Q: The target is a polymerase nucleotidyl transferase domain-containing protein from Alphaproteobacteria: MKKDAALARLRPFERRLRELGISALYLFGSTARDEAGEASDLDLLFEYDPSRPFSLFDQAGAMLELSDGLGAKMDLVSRRGLRGRVRARVEREMVRVF

The starting nanobody is: QVQLQESGGGLVQAGGSLRLSCTTSGFTYIIDYISWFRQAPGEEREFVGEIDRNSGSTRYADSVKGRFTISRDNAKNTFYLQMNSLKTEDTAVYYCARLYSYLDGGLVKWRLDPWGQGTQVTVSS

Co-folded model of the target and the binder:
Amino acid sequence: MKKDAALARLRPFERRLRELGISALYLFGSTARDEAGEASDLDLLFEYDPSRPFSLFDQAGAMLELSDGLGAKMDLVSRRGLRGRVRARVEREMVRVF
Amino acid sequence: QVQLQESGGGLVQAGGSLRLSCTTSGFTYIIDYISWFRQAPGEEREFVGEIDRNSGSTRYADSVKGRFTISRDNAKNTFYLQMNSLKTEDTAVYYCARLYSYLDGGLVKWRLDPWGQGTQVTVSS
Repeated sequence: MKKDAALARLRPFERRLRELGISALYLFGSTARDEAGEASDLDLLFEYDPSRPFSLFDQAGAMLELSDGLGAKMDLVSRRGLRGRVRARVEREMVRVF
Repeated sequence: QVQLQESGGGLVQAGGSLRLSCTTSGFTYIIDYISWFRQAPGEEREFVGEIDRNSGSTRYADSVKGRFTISRDNAKNTFYLQMNSLKTEDTAVYYCARLYSYLDGGLVKWRLDPWGQGTQVTVSS
């Protein structure tokens, strides 16, 4: 999937994902670099509001919403879990969805 | 690698009970959670509940809390959804899915797959 197509498909989910507690969403990885093949999974990075509880229940709900809407397999990564060189690499290439 | 199959669906009267099974095969030690979902006709698929494979800790959607219970039998590689006090609005196809994490390029990535094929639950009034 091309980067711009992925962004266009992801943008409509903003309201639903914010209701689940996601405060920001980014595309990264091969799709963000426009290097994805047809079989490539989407790599998504998210942030959540630290003032409210956010659990794997909320994350699973978000993954369900995205899976049903995208028609592509996706991996979800918390921005809070990024460290060191990996953080720098991801943040250099990431593209904000919302 | 990991495969999931639901069973135990059927027709039941309102107020009744039913137990669904989710049998796993393959590398069960790489499953962090088994999550249950359902989809009613014309509706989006919705979360029902989940169980941590290791700790046995569970969480439920508000709509089923107090009526549904998830459990496991590690010896049989099987997870159960016990549904009590069933209502007509519980009519749906029920699915189980694996929720797990893995390392890739120094990233902890989360994925929700595979899914089972689904089992129909119909609650008559």

Where do they meet?

A: Along a largely hydrophobic target helix carrying L56, F57, A60, M63 and L64, beside strands bearing acidic D43 and D75. The structures and binding outcomes are predictions, with no affinity measurements behind them. Numbering is sequential along each chain, and from here residues are the nanobody's unless marked as the target's.

Q: R59 touches target S55 and F57, while L107 lies against target F28, V86 and V90. What do R59M and L107A do?

A: Predicted affinity decreases sharply, and no reliable pose emerges. Either replacement could be responsible.

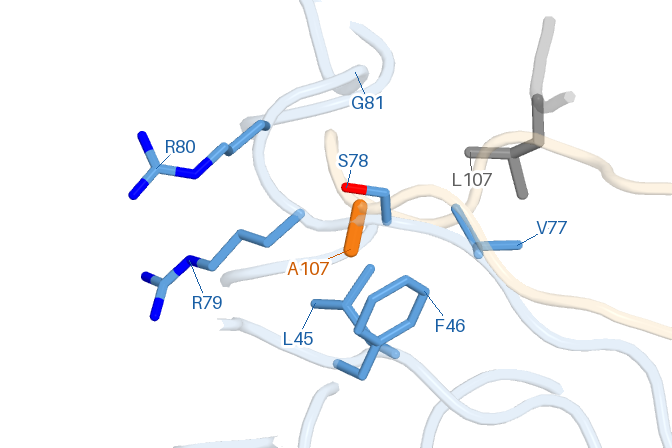
L107A overlaid on the earlier pose near target V77 and S78, with the old side chain gray, the new orange and target residues blue. Dashes in these pictures mark polar contacts in a single prediction; the text counts only contacts that most of the models share.

Q: What about L112F and D113W in CDR3? L112 meets target M63, and D113 grazes target K73.

A: This variant scores below the parent sequence. F112 adds target A60, but W113 finds no stable partner and Y102 loses its packing against target D75, which may outweigh the gain.

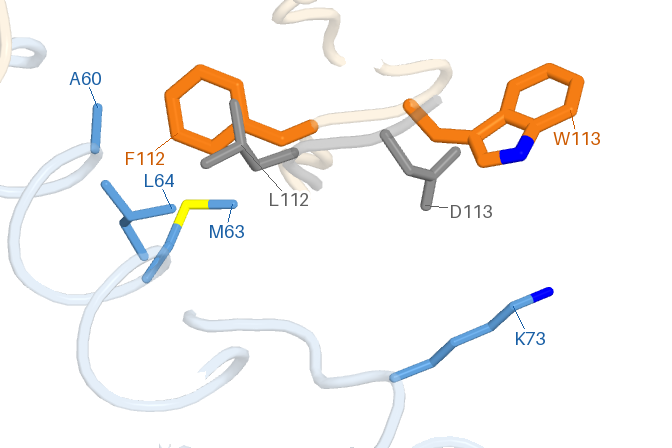
L112F and D113W with target A60, M63, L64 and K73.

Q: And Y33I with D52E? Y33 in CDR1 rests on target L56; D52 in CDR2 has no lasting contact.

A: The pair comes out ahead in the prediction and enters the parent sequence. I33 touches both target L56 and F57, E52 brushes the latter, and R45 gains a salt bridge to target D68. Better coverage of the hydrophobic helix may explain it.

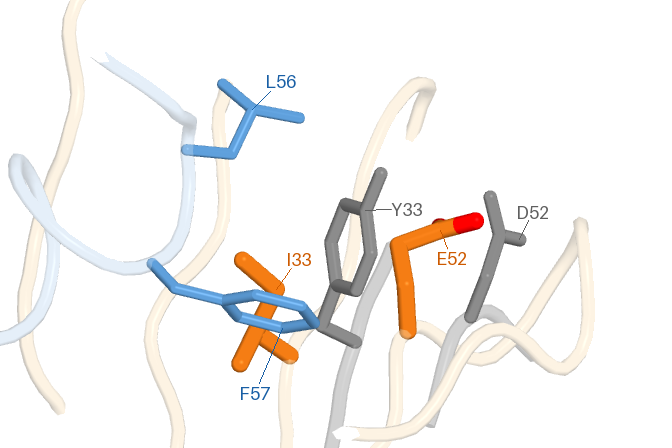
Y33I and D52E beside target L56 and F57.

Q: With I33 on that pair and L107 on target F28 and V86, how do I33W and L107W fare?

A: They score far below the parent sequence, without a dependable pose. One or both tryptophans may be too bulky.

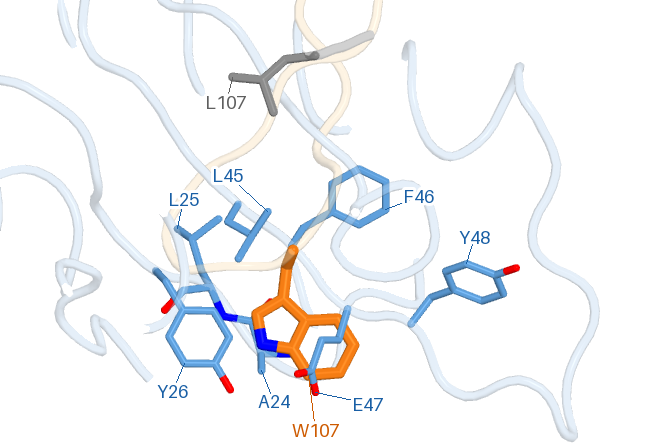
L107W overlaid on the earlier pose near target Y26, F46 and Y48.

Q: R59 touches target F57 and pairs with target D58; R111 pairs with target D41 and D75. What of R59L and R111Y?

A: They are predicted to diminish binding greatly. The nanobody's placement becomes uncertain, plausibly because neither new side chain can form salt bridges.

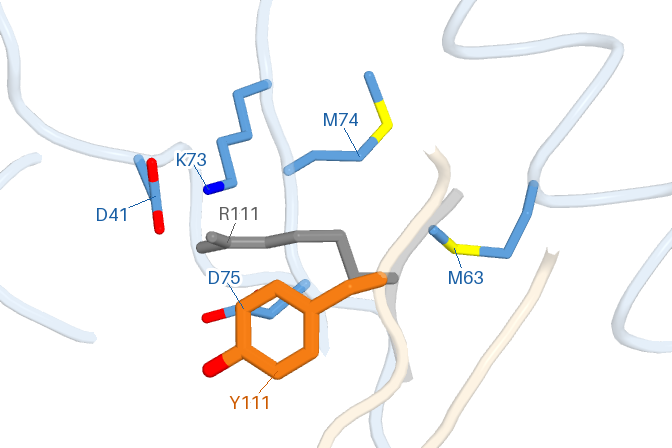
R111Y near target D41 and D75.

Q: I31 contacts target L56, and E52 skims target F57. What happens with I31R and E52D?

A: Predicted affinity is essentially unchanged, so the parent sequence stays. R31 only grazes target L56 and D52 has no stable contact, suggesting tolerant positions.

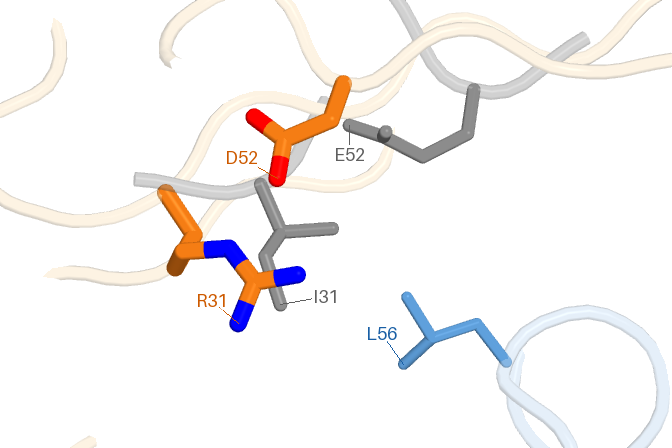
I31R and E52D with target L56.

Q: How about R59F and L107P, where R59 meets target F57 and D58, and L107 target F28 and V86?

A: The variant falls far behind in the prediction, with no convincing pose. Phenylalanine removes a charge and proline may distort CDR3, but their effects cannot be separated.

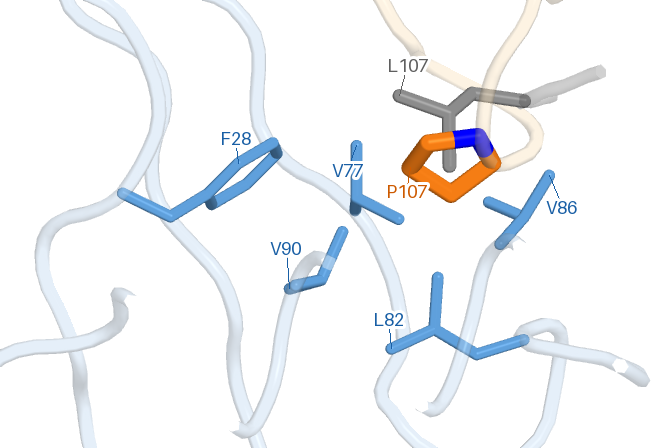
L107P among target F28, V86 and V90.

Q: And I31K with Y100G? I31 sits on target L56, while Y100 has no consistent partner.

A: Predicted affinity increases, and both replacements carry forward. K31 only brushes target L56, G100 makes no stable contact, and E52 now reaches target L56. These contacts do not readily explain the gain.

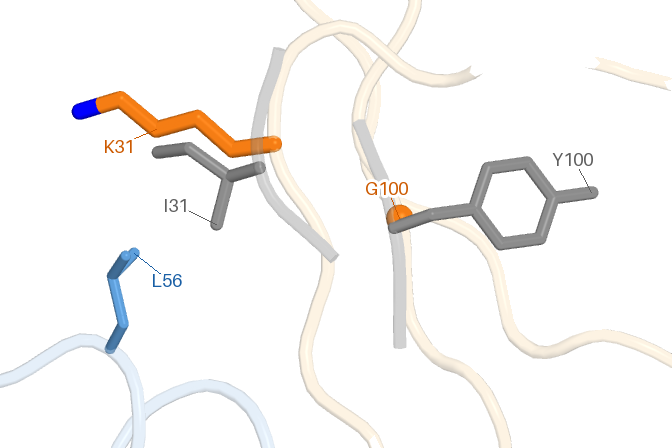
I31K and Y100G with target L56.

Q: E52 now touches target L56 and F57. W110 lies against target L56, Q59 and M63, with a backbone hydrogen bond to target L76. What do E52Q and W110Y give?

A: A variant predicted to bind much more weakly. Y110 keeps the backbone bond but loses target M63, and Q52 loses target L56. The smaller ring may fill this surface less well.

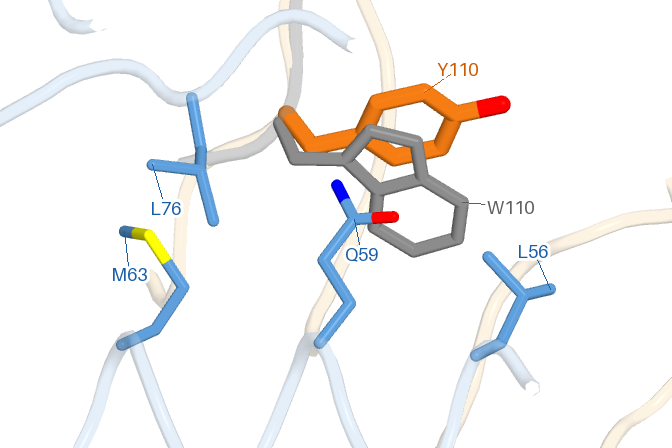
W110Y with target L56, Q59, M63 and L76.

Q: E50 leans on target F57, and Y102 hydrogen-bonds to target D75. What about E50D and Y102L?

A: They score about level with the parent sequence and are not kept. D50 retains its contact and L102 disengages. K109 gains a salt bridge to target D75, perhaps compensating.

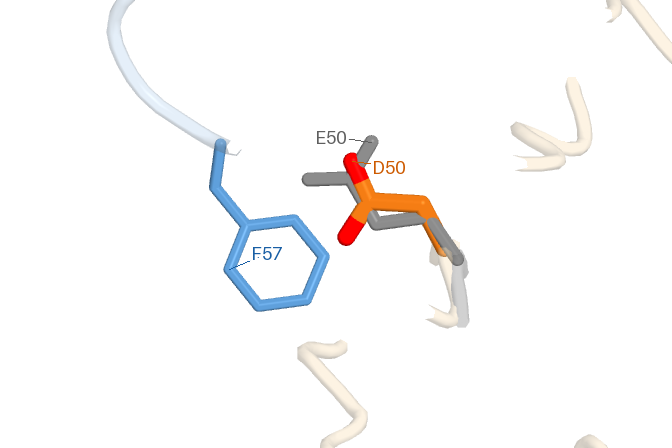
E50D beside target F57.

Q: L99 touches target A60, M63 and L64, and L112 touches target L64. What follows from L99Y and L112Y?

A: They are predicted to boost binding greatly and join the parent sequence. Y99 spans target L56, Q59, A60 and M63, hydrogen-bonding to that glutamine, while Y112 covers target A60, M63 and L64. Together, the larger rings probably cover the helix more completely, while tyrosine's hydroxyl offers polar bonding that leucine's side chain lacks.

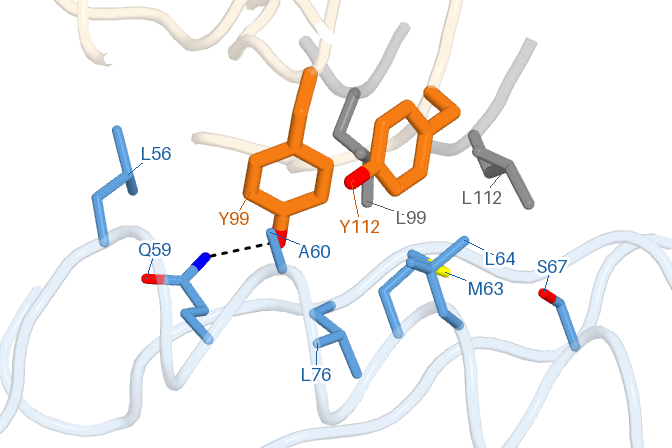
L99Y and L112Y along target L56, Q59, A60, M63 and L64.

Q: What about E50W and W110G? E50 contacts target F57, and W110 target L56, Q59 and L76.

A: Predicted affinity decreases steeply. W50 reaches more of the helix, but G110 retains only the backbone bond. Losing the indole's packing at 110 is a likely cost, though W50 may contribute.

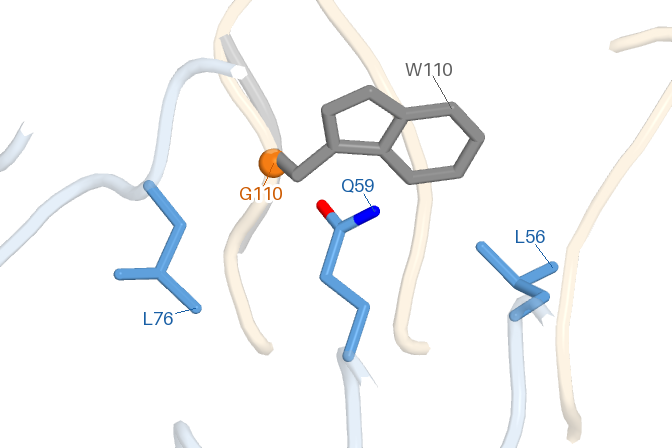
W110G with target L56, Q59 and L76.

Q: R59 now hydrogen-bonds to the backbone of target F57, and R111 pairs with target D75. How do R59Y and R111W compare?

A: They score far below the parent sequence and leave the pose unresolved. Aromatic rings presumably cannot reproduce the arginines' polar interactions.

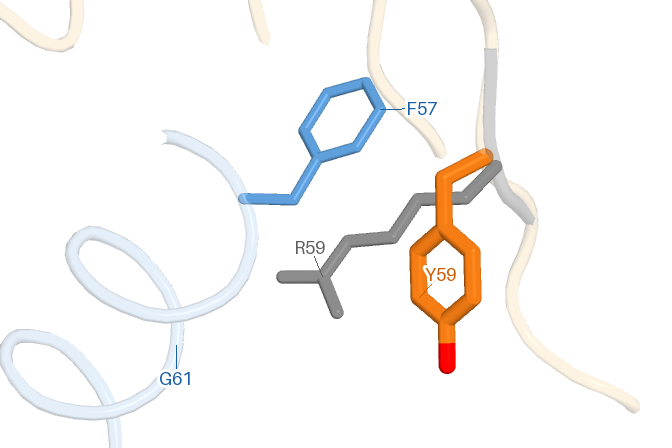
R59Y overlaid on the earlier pose near target F57 and G61.

Q: And E50I with Y102H, given E50 on target F57 and Y102 bonded to target D75?

A: This variant is predicted to bind far more weakly. I50 keeps its contact, H102 scarcely reaches target D75, and K31 and W110 lose some packing. Since leucine at 102 is tolerated alongside D50, losing the acid at 50 may matter more.

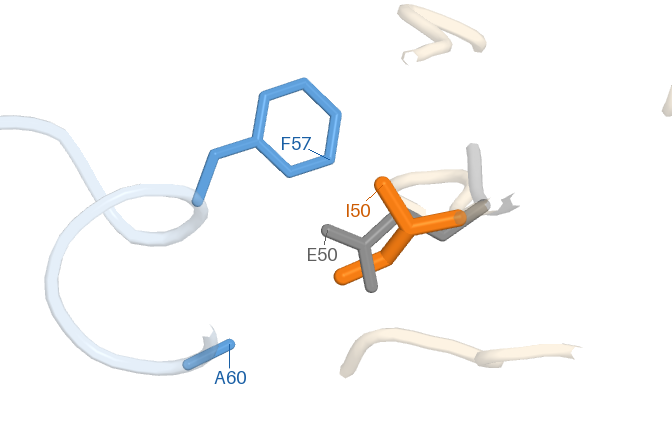
E50I near target F57 and A60.

Q: R59 holds target F57, and Y112 covers target A60, M63 and L64. What do R59G and Y112A do?

A: They come out behind in the prediction. G59 loses contact and A112 only skims target M63 and L64, so both are probably too small to cover the helix.

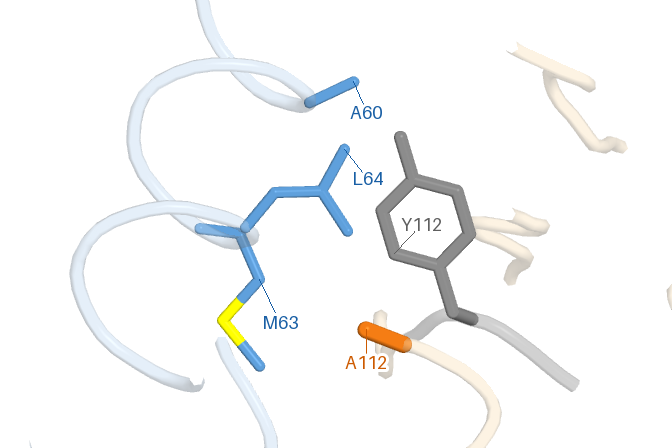
Y112A with target A60, M63 and L64.

Q: I33 touches target L56 and F57; Y99 spans target L56, Q59, A60 and M63. What about reverting them with I33Y and Y99L?

A: Predicted affinity decreases greatly. Y33 keeps both contacts, but L99 loses target M63 and Q59, including the hydrogen bond. That points toward position 99, although E52 and S57 also slip off target F57.

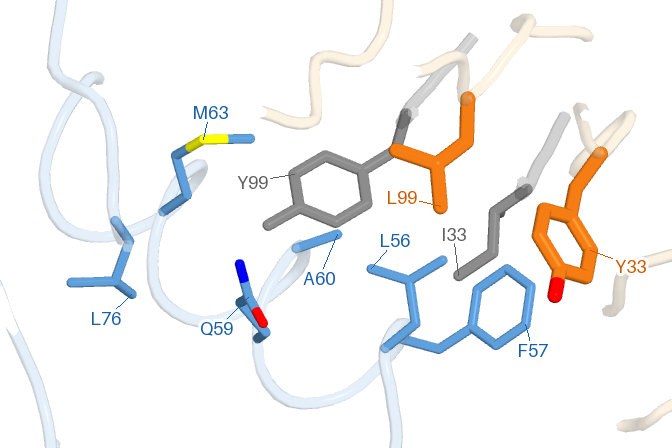
Y99L and I33Y with target L56, F57, Q59 and M63.

Q: Which design leads overall?

A: The one carrying I31K, Y33I, D52E, L99Y, Y100G and L112Y, predicted to bind far more tightly than the start, with a confidently modelled interface: QVQLQESGGGLVQAGGSLRLSCTTSGFTYIKDIISWFRQAPGEEREFVGEIERNSGSTRYADSVKGRFTISRDNAKNTFYLQMNSLKTEDTAVYYCARYGSYLDGGLVKWRYDPWGQGTQVTVSS

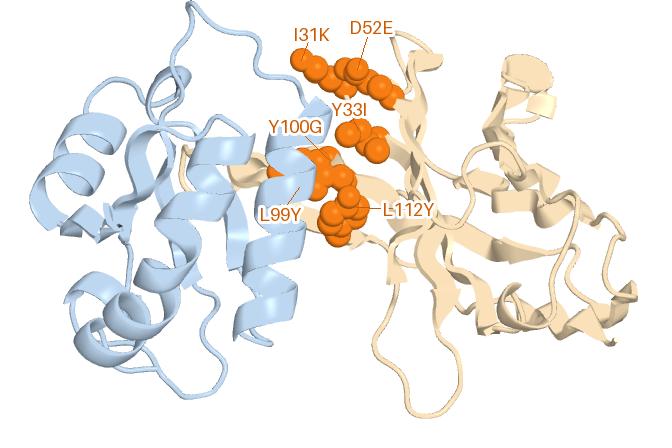
The final complex, with the target pale blue, the nanobody pale orange and changed side chains as orange spheres.

Q: What does this target want from a binder?

A: The predictions favor broad coverage of its hydrophobic helix: tyrosines at 99 and 112, isoleucine at 33, and tryptophan at 110, whose backbone bonds to target L76. They also favor keeping positive K109 and R111 by target D43 and D75, arginine at 59 and an acid at 50 beside target F57, and leucine at 107 against target F28 and V86. Position 31 appears more forgiving.

Because replacements come in pairs, these individual preferences are inferences. The predictions argue against shrinking 110, cutting 112 to alanine, making 50 hydrophobic, or giving up R59, L107 or R111.